# A Nanobody on HisF: Reading an Interface Through Its Substitutions

The target was HisF, a subunit of imidazole glycerol phosphate synthase, an enzyme of histidine biosynthesis, here from Pseudomonadota. The patch in question posed a mixed chemical problem. Target residues F72 and P74 offered a greasy loop, and L91 and A92 a small nonpolar helix surface. Close by sat charged groups: D96, which is acidic, and R3 and K97, which are basic. A good binder had to cover the first kind of surface without leaving the second kind unanswered.

The binder was a nanobody, numbered sequentially along the chain shown rather than by an antibody scheme. In its starting model, V47 and V50 packed against the target's F72, L54 and V56 covered the helix, and R52 faced D96. All structures were modelled, and the direction of each change in binding was likewise predicted by computation, never confirmed by measurement.

Target sequence: MQRLIARLDVKNGIVIKGIHLEGQRRIGAPVELAANYYAQGVDEVLFMDSVASLYGRSNLFDTITEACKQVFVPITIGGGLRSVEDVELALAAGADKVAVNSALVRTPELATQIATLYGRQCLVASIEAKRVASGWEAYISNGREPTGRDVLDWVRELERRGAGEILLTSVDQEGTQRGFDIELCEAVEKAVRIPIVASGGAGKVRHLSQLDQTVHLQGIAIASLLHYGKATVAELKSALSDAHARKWVGACSQ

Starting binder sequence: EVQLQESGGGLVQAGGSLRLSCAASGSISRFSVVGWYRQAPGKQREVVAVIRSLDVTNYVDSVKGRFTISRDNAKNTVYLQMNSLKPEDTAVYYCNVATGMGSGGTEWGKGTLVTVSS

This is the structural model for those sequences.
Amino acid sequence: MQRLIARLDVKNGIVIKGIHLEGQRRIGAPVELAANYYAQGVDEVLFMDSVASLYGRSNLFDTITEACKQVFVPITIGGGLRSVEDVELALAAGADKVAVNSALVRTPELATQIATLYGRQCLVASIEAKRVASGWEAYISNGREPTGRDVLDWVRELERRGAGEILLTSVDQEGTQRGFDIELCEAVEKAVRIPIVASGGAGKVRHLSQLDQTVHLQGIAIASLLHYGKATVAELKSALSDAHARKWVGACSQ
Amino acid sequence: EVQLQESGGGLVQAGGSLRLSCAASGSISRFSVVGWYRQAPGKQREVVAVIRSLDVTNYVDSVKGRFTISRDNAKNTVYLQMNSLKPEDTAVYYCNVATGMGSGGTEWGKGTLVTVSS
Repeated sequence: MQRLIARLDVKNGIVIKGIHLEGQRRIGAPVELAANYYAQGVDEVLFMDSVASLYGRSNLFDTITEACKQVFVPITIGGGLRSVEDVELALAAGADKVAVNSALVRTPELATQIATLYGRQCLVASIEAKRVASGWEAYISNGREPTGRDVLDWVRELERRGAGEILLTSVDQEGTQRGFDIELCEAVEKAVRIPIVASGGAGKVRHLSQLDQTVHLQGIAIASLLHYGKATVAELKSALSDAHARKWVGACSQ
Repeated sequence: EVQLQESGGGLVQAGGSLRLSCAASGSISRFSVVGWYRQAPGKQREVVAVIRSLDVTNYVDSVKGRFTISRDNAKNTVYLQMNSLKPEDTAVYYCNVATGMGSGGTEWGKGTLVTVSS
């Protein structure tokens, strides 16, 4: 069964959710929300800091330290990590994995440095993918800056350099609640052998089942469905279990 | 793939101590998250303690100050030192390695029974 991951995008100490690039909805306190989703049975928690600064202001690290007192599943922290020193600080605060995007684009050898020091399972390569004429291009800065890198070539390079997992965020689907970019997820699944976590676009429970019917991803990161109270963790996990069971039975019956 | 084996359980009087061990039979990353969990009869499995990368530890409130999680990476072994045991600590204790990778992302041991008599 796929991992269900609660994604909490944090800005200035508050969990937020973008409203189709027009504004932000304030959801709640990060530690309280994470503890609630943990109590409901999420498999992992992901904190993404939308403010890309870690200089002298370690509020996100304090949030992780407090979250660890109540959240006993793996915690991933992302946003603004630029060096192995930043990674060490995150791990010392209690994070289990780190999600990195722009720093890997600028300095790809950072992937190997992290994997060598802390194991490949520590590094989640965060990919923000946007459709272009030739496929998908990797973006940074919350989907605002193109990198010129083809997503499929880039995920293959990151796998070779030691990344342990891909966090695949569809720029085109994020915040729309119209579903995942299934074509993107399928293409990346075929490109690498490391685990993939899909993110962006889920707005109904059935969107998880629809993704699972086409691709075999290792995790699904959910924000608005949980934050807006549209589904519980139990409902989401049940939908994945039901879809998996039906898919398997159908294959055997043929 | 890692196989986990717990040991060190047994019968002990209230106020006593036990040390549980969890040995891994396969290779585990020294930075994997390892936890101890317990399940009393008729109850759901609950977390007791975790040890994370860089040996950051966290405990459920009911065991803070009484239990200590530690590991010896050279021996692929994680320990739970349990002091000042109470009858409510009676449970089957399981170790768990959370790799955060693949489907499910965790491996469980078979458990060791701890019984605390009054």

Each variant below was compared with the working design, meaning the best one found up to that point.

## L54->V

L54, in CDR2, packed on the target's L91 and A92. The substitution kept an aliphatic side chain but shortened it.

Here is what L54->V was predicted to do to this binder: it kept affinity about unchanged. The starting sequence stayed the working design. V54 still packed on L91 but no longer on A92, while the binder's F31 and V33 shifted their contacts slightly. The likely reason is that valine preserved the nonpolar character of the contact, if not its full reach.

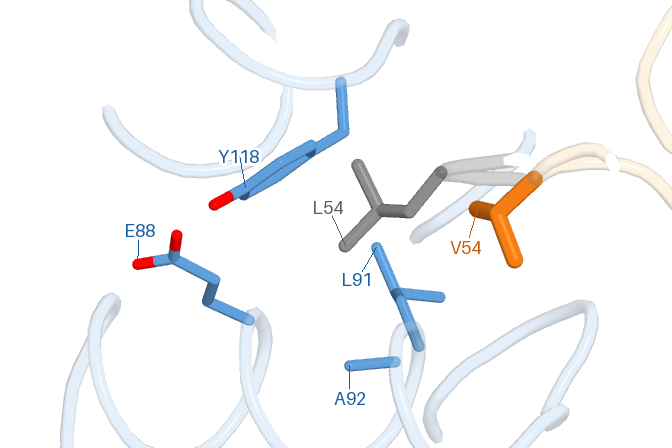
The L54->V substitution near target residues E88, L91, A92 and Y118, with the old side chain in gray, the new one in orange and the target in blue. Each close-up shows one of several predicted models, with close polar atoms joined by dashes; the description keeps to bonds found in a majority of the models.

## R52->L

R52, also in CDR2, had the richest set of contacts. It formed a salt bridge with the target's D96, its side chain hydrogen-bonded to the backbone of V71, and it packed on C68, G94 and D96. Leucine is nonpolar and uncharged.

In the R52->L variant, the binder's hold on the target was predicted to be far weaker, so the variant was dropped. The model gave no trustworthy placement for the complex, so there were no new contacts to read. Losing the positive charge opposite D96 is the probable cause.

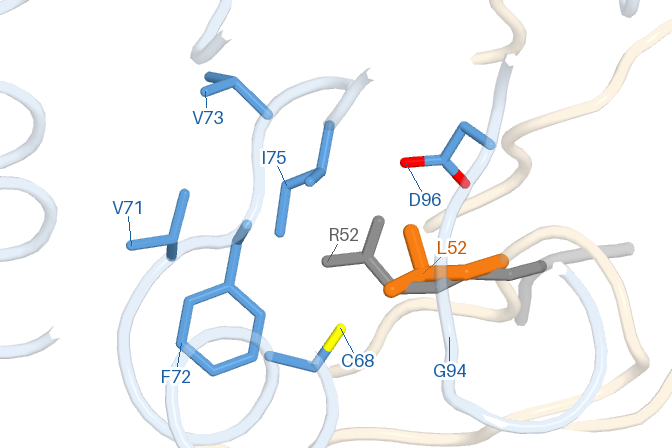
R52->L laid onto the earlier design's pose, with target residues C68, V71, F72, V73, I75, G94 and D96.

## R52->Y

The same arginine was next replaced by tyrosine, which is large and can hydrogen-bond but is neutral. At stake were the same salt bridge, hydrogen bond and packing.

The R52->Y change was predicted to hurt binding badly, and the working design stood. Again the complex could not be placed reliably. Size and a polar group apparently did not make up for the missing charge.

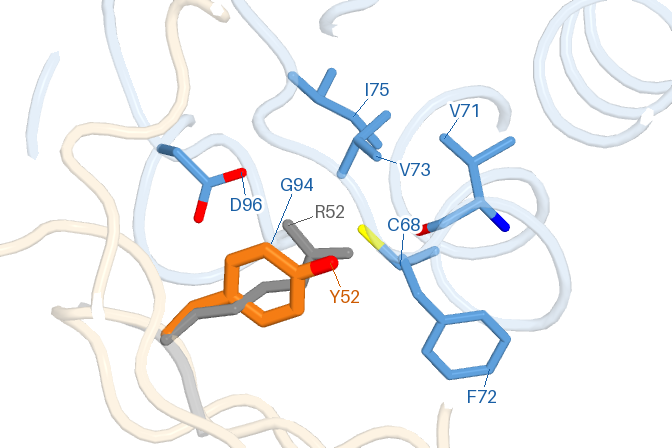
R52->Y laid onto the earlier design's pose, with target residues C68, V71, F72, V73, I75, G94 and D96.

## G100->K

G100, in CDR3, has no side chain. Its backbone hydrogen-bonded to the target's R3 and K97. Lysine added a long, positively charged chain.

G100->K, when placed in the working design, was predicted to leave binding about where it was, and it was not carried forward. The backbone bond to K97 survived, the one to R3 did not, and K100 packed on the target's Q121. Gains and losses may simply have offset each other.

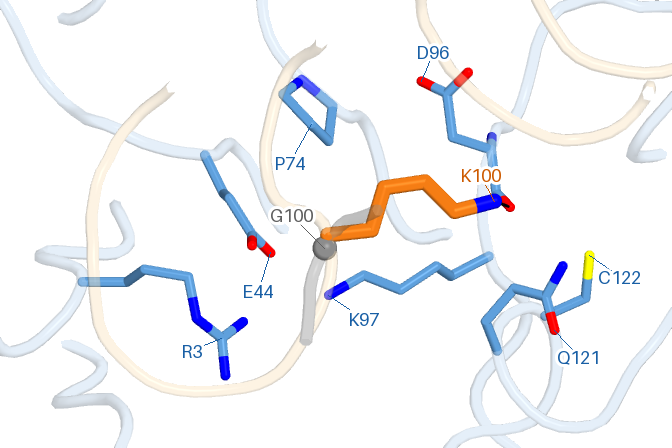
The G100->K substitution among target residues R3, E44, P74, D96, K97, Q121 and C122.

## V50->Y with Y59->L

Two CDR2 positions changed together. V50 packed on the target's F72, and Y59 only grazed that same residue. The pair put a bulky aromatic at 50 and an aliphatic at 59.

Binding to the target after V50->Y and Y59->L was predicted, tentatively, to be much reduced, and the working design was kept. Y50 still packed on F72 and L59 still grazed it, so the contacts do not explain the drop. Tyrosine's extra bulk at 50 is one possibility, but the two substitutions were not separated.

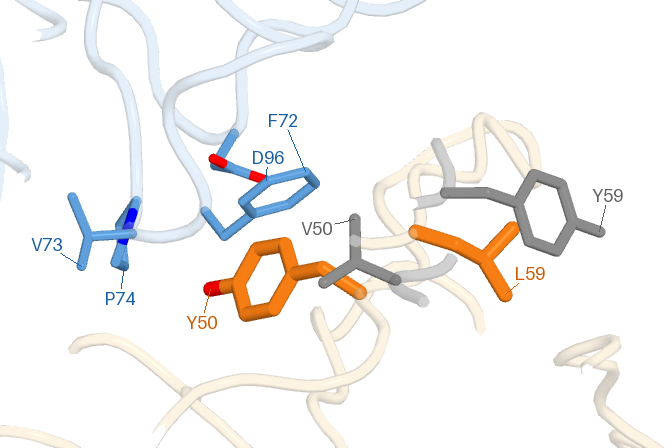
V50->Y and Y59->L beside target residues F72, V73, P74 and D96.

## R52->S

Position 52 was tested once more, this time with serine, which is small, polar and neutral. The arginine it replaced still held D96 through its salt bridge and the V71 backbone through a hydrogen bond.

For the mutation R52->S, the predicted binding call was far weaker relative to the working design, which therefore did not change. No dependable pose emerged. Leucine, tyrosine and serine differ in size and polarity, but all lack arginine's positive charge, which fits the idea that charge is what matters here.

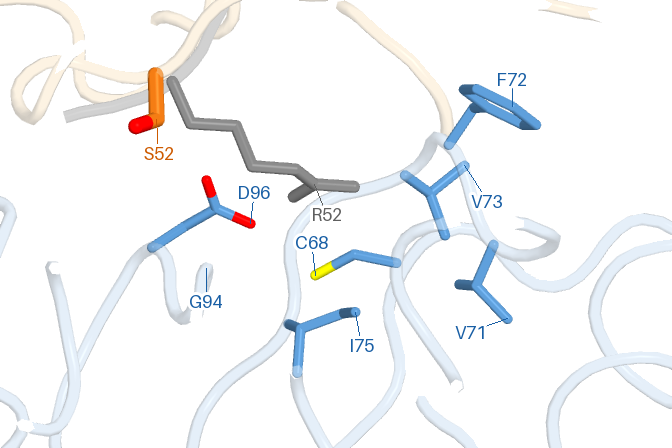
R52->S laid onto the earlier design's pose, with target residues C68, V71, F72, V73, I75, G94 and D96.

## A98->Q

A98, in CDR3, made one small contact, packing on the target's P74. Glutamine is longer and brings a polar amide.

Here is what A98->Q was predicted to do to this binder: it raised affinity. This variant became the new working design. The side chain of Q98 hydrogen-bonded to the backbone of F72 and packed on V73 and P74. The binder also shifted its pose, with S32 and V33 now reaching P74 while F31 lost its contacts with L117 and Y118. A longer side chain able both to pack and to hydrogen-bond is a plausible source of the gain.

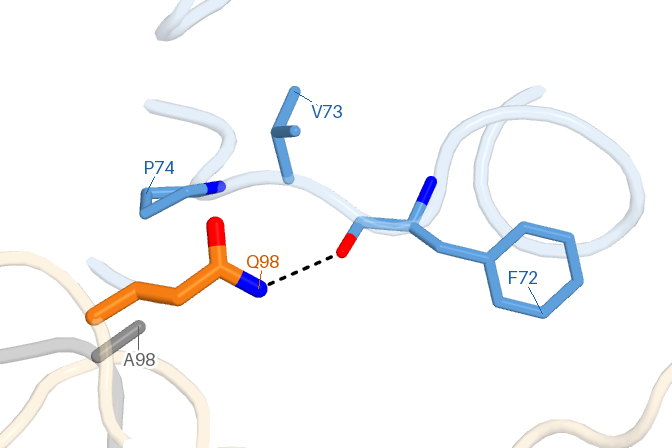
The A98->Q substitution against target residues F72, V73 and P74.

## R30->Q with V33->L

Both positions lie in CDR1. R30 barely reached the target's Q121, while V33 packed on P74 and D96. The pair removed a charge at 30 and enlarged the aliphatic group at 33.

In the variant with R30->Q and V33->L, the binder's hold on the target was predicted to be about unchanged, so the A98->Q design remained in place. L33 packed on V73 and P74 but lost D96. Elsewhere, the binder's Y37 and R45 gained packing on the target's W248, and Q44 on V249, while R52 lost a hydrogen bond to the V73 backbone. These mixed changes may have cancelled out.

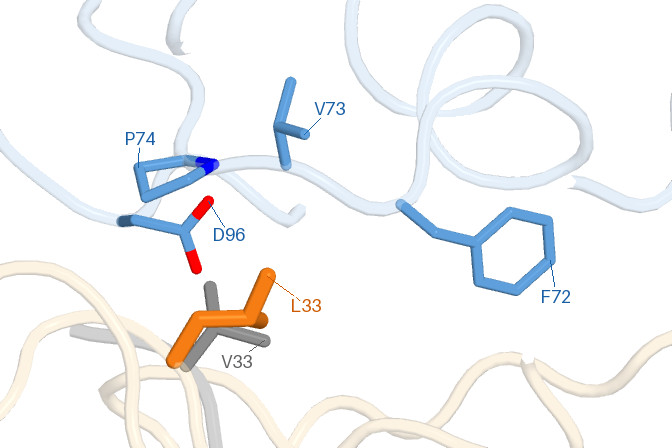
The V33->L substitution beside target residues F72, V73, P74 and D96.

## V33->F with T99->G

V33 was changed again, now to an aromatic residue, together with T99 in CDR3. V33 packed on the target's P74 and D96. T99 packed on R3, E44, P74 and K97 and hydrogen-bonded to E44, contacts that glycine, lacking a side chain, could not keep.

The V33->F and T99->G change was predicted to help binding, and the variant became the working design. F33 packed on F72, V73, P74 and D96, whereas G99 hardly touched the target. Q98 lost its hydrogen bond to the F72 backbone. The new contacts at W248 and V249 had also appeared in the previous variant, so they do not set this one apart. The broad aromatic face of F33 is the likelier reason, though T99->G was never tested alone.

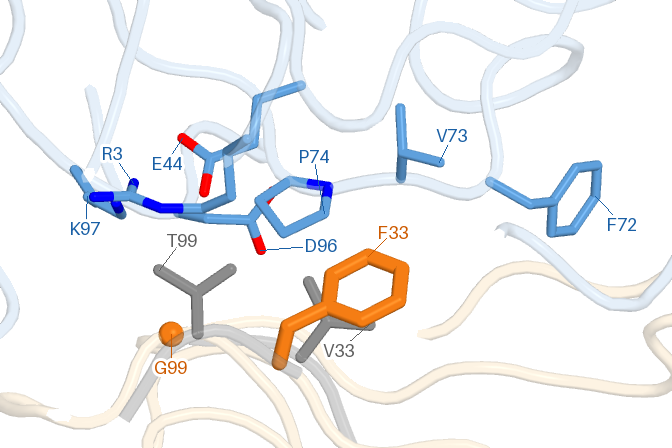
V33->F and T99->G among target residues R3, E44, F72, V73, P74, D96 and K97.

## S53->V with T106->Q

S53, in CDR2, packed on the target's D96, and its side chain hydrogen-bonded to that residue's backbone. T106, in CDR3, lay at the margin near M1 and H244. Valine gave up polarity, while glutamine added reach.

S53->V and T106->Q, when placed in the working design, were predicted to leave binding about where it was, and neither was adopted. V53 packed on D96 and C122, and Q106 hydrogen-bonded to H244, but R52 lost hydrogen bonds to the backbones of C68 and V73. New contacts may have paid for lost ones.

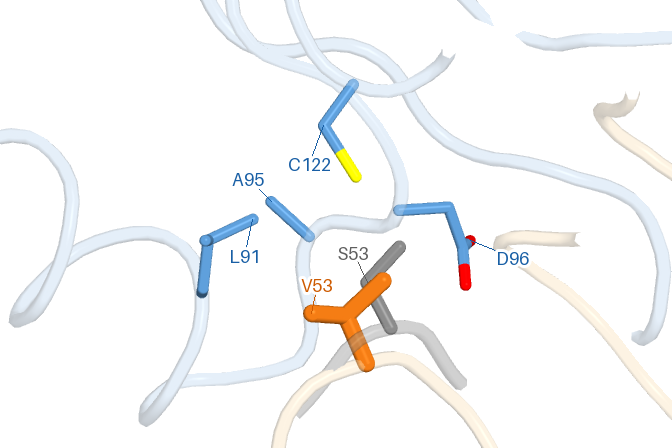
The S53->V substitution near target residues L91, A95, D96 and C122.

## R30->T

R30 still made only slight contact with the target's Q121. Threonine is shorter and neutral.

Binding to the target after R30->T was predicted, tentatively, to be about unchanged, and the working design held. T30 touched Q121 just as lightly. A side chain that contributes little probably costs little to replace.

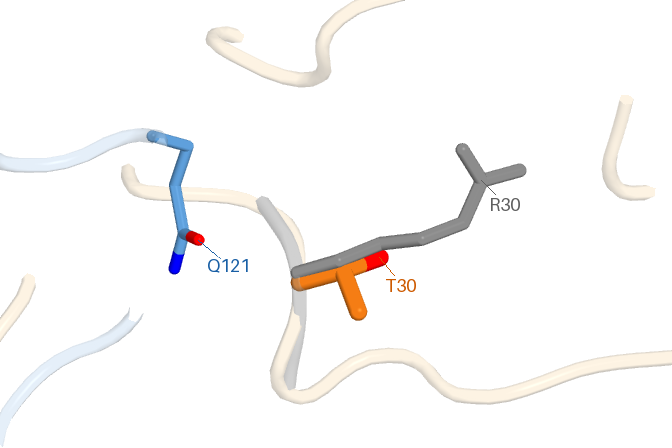
The R30->T substitution beside target residue Q121.

## R52->S with Y59->N

Serine returned at position 52, now in the improved background and joined by Y59->N. R52 had by then gained more bonds: its side chain reached the backbones of C68, V71 and V73 as well as pairing with D96. Y59 only brushed F72.

For the mutations R52->S and Y59->N, the predicted binding call was far weaker relative to the working design, which was retained. No reliable pose was found. The loss of arginine's charge is again the likely reason, since R52->S alone had earlier been predicted to be just as damaging. The share due to Y59->N is unknown.

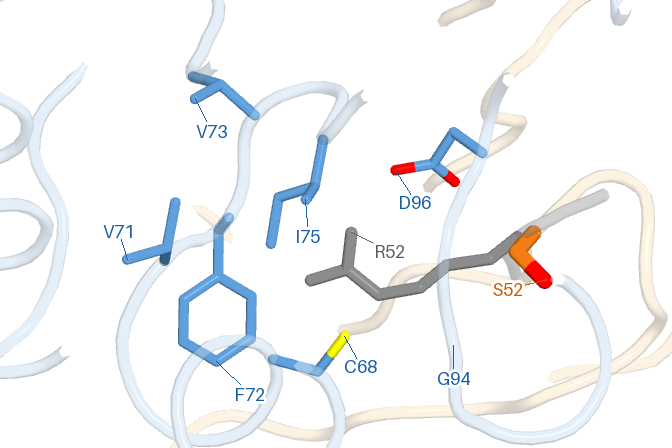
R52->S laid onto the earlier design's pose, with target residues C68, V71, F72, V73, I75, G94 and D96.

## R30->N

Asparagine, small and polar, took the place of R30 at its faint contact with Q121.

Here is what R30->N was predicted to do to this binder: it kept affinity about unchanged, so nothing was carried forward. N30 met Q121 as lightly as R30 had, consistent with a position at the edge of the interface.

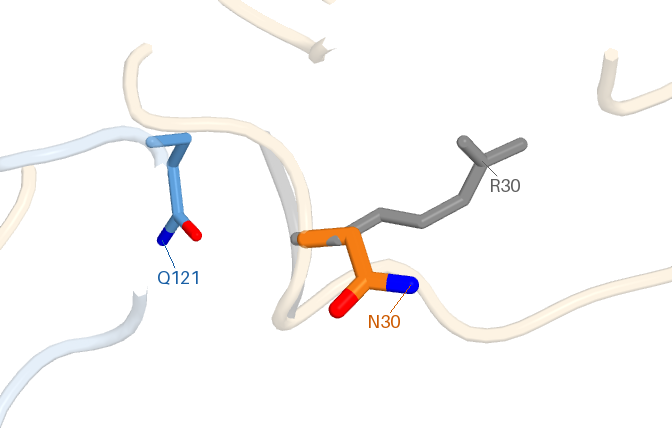
The R30->N substitution beside target residue Q121.

## M101->N with T106->F

Both residues belong to CDR3. M101 packed on the target's R120, Q121 and G164, while T106 scarcely met M1 and H244. The pair made 101 shorter and more polar, and 106 large and aromatic.

In this variant, the binder's hold on the target was predicted to be about unchanged, and the working design stayed. N101 kept R120 and G164 but lost Q121, while F106 packed on M1 and H244. Added packing at 106 may have balanced the loss at 101.

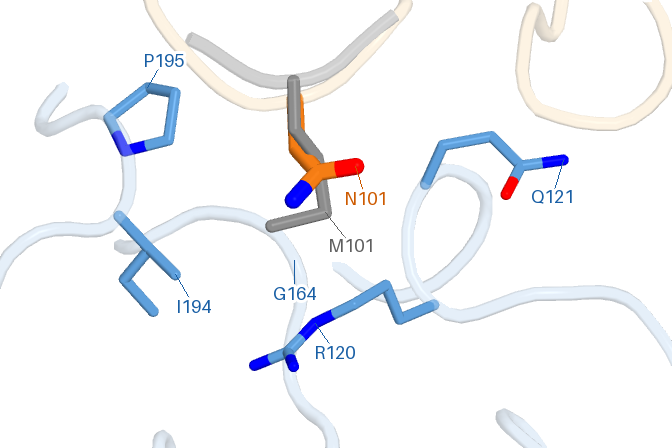
The M101->N substitution near target residues R120, Q121, G164, I194 and P195.

## S32->D with N58->T

S32, in CDR1, packed on the target's D96. N58, in CDR2, packed on C68 and F72. Aspartate introduced a negative charge, and threonine a smaller side chain.

The S32->D and N58->T change was predicted to hurt binding, and it was set aside. D32 formed a salt bridge with K97 but also lay close to E44, another acid. T58 hydrogen-bonded to the C68 backbone but lost F72. A negative charge near the target's E44 and D96 probably outweighed the bond to K97, though the contribution of N58->T cannot be separated.

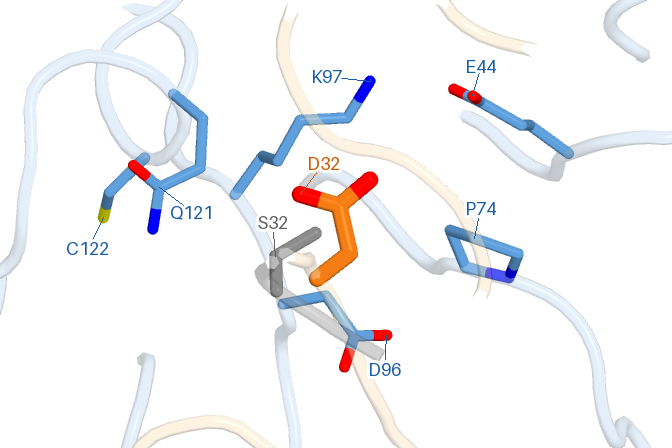
The S32->D substitution among target residues E44, P74, D96, K97, Q121 and C122.

## S53->T with L54->I

These CDR2 neighbors were changed conservatively. S53 packed on the target's D96 and hydrogen-bonded to its backbone, and L54 packed on L91, A92 and Y118.

S53->T and L54->I, when placed in the working design, were predicted to leave binding about where it was, so they were not kept. T53 preserved the hydrogen bond and added packing on L91, while I54 kept all three of leucine's contacts. Similar chemistry most likely gave a similar result.

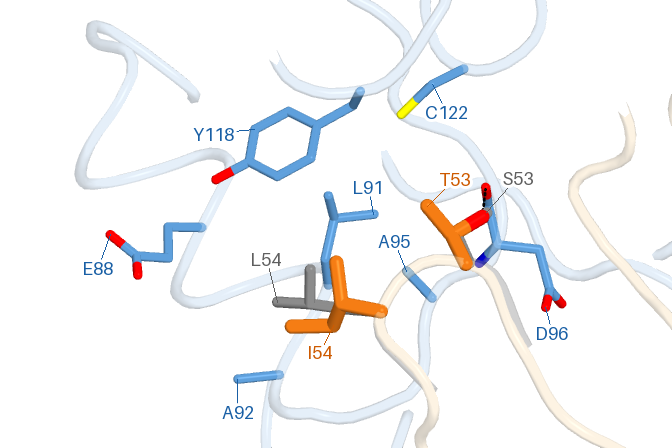
L54->I and S53->T near target residues E88, L91, A92, A95, D96, Y118 and C122.

## The best design

The best design was the working design left standing, carrying V33->F, A98->Q and T99->G. Its binding was predicted to be far stronger than that of the starting nanobody.

Final binder sequence: EVQLQESGGGLVQAGGSLRLSCAASGSISRFSFVGWYRQAPGKQREVVAVIRSLDVTNYVDSVKGRFTISRDNAKNTVYLQMNSLKPEDTAVYYCNVQGGMGSGGTEWGKGTLVTVSS

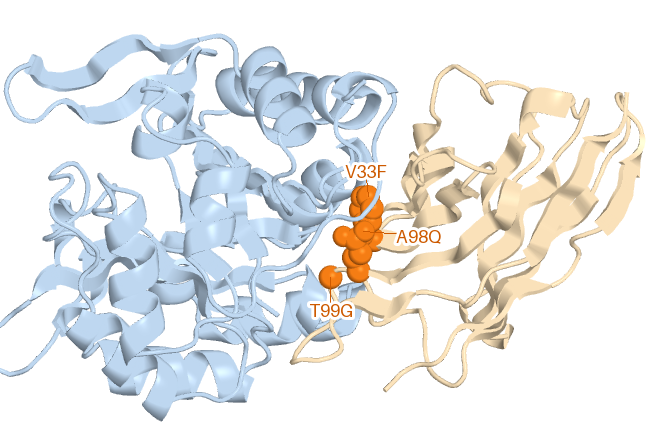
The whole final complex, with the target in pale blue, the binder in pale orange and the side chains that differ from the start as orange spheres.

## What this target wants from a binder

The predictions favor a positive charge at position 52, opposite the target's D96. Every variant without that arginine was predicted to fall far behind, although lysine was never tried. Around this anchor, they favor nonpolar cover. At 33, phenylalanine spread across F72, V73, P74 and D96 in a variant predicted to improve, with the caution that T99->G came with it. At 98, glutamine was predicted to beat alanine on its own. At 54, leucine, isoleucine and valine all looked acceptable against the helix.

Framework residues Y37, V47 and W108 also packed on the target's W248 in the final model. They were never altered, so their importance is untested.

Other positions looked forgiving. Position 30 tolerated several neutral residues, 53 accepted serine, threonine or valine, and 100 accepted lysine. The substitutions at 101 and 106 came with others, so their tolerance is less certain.

The predictions advise against neutral residues at 52, and more tentatively against an acid at 32, near the target's own acids. They also disfavor combining V50->Y with Y59->L, although which of the two did the harm remains open.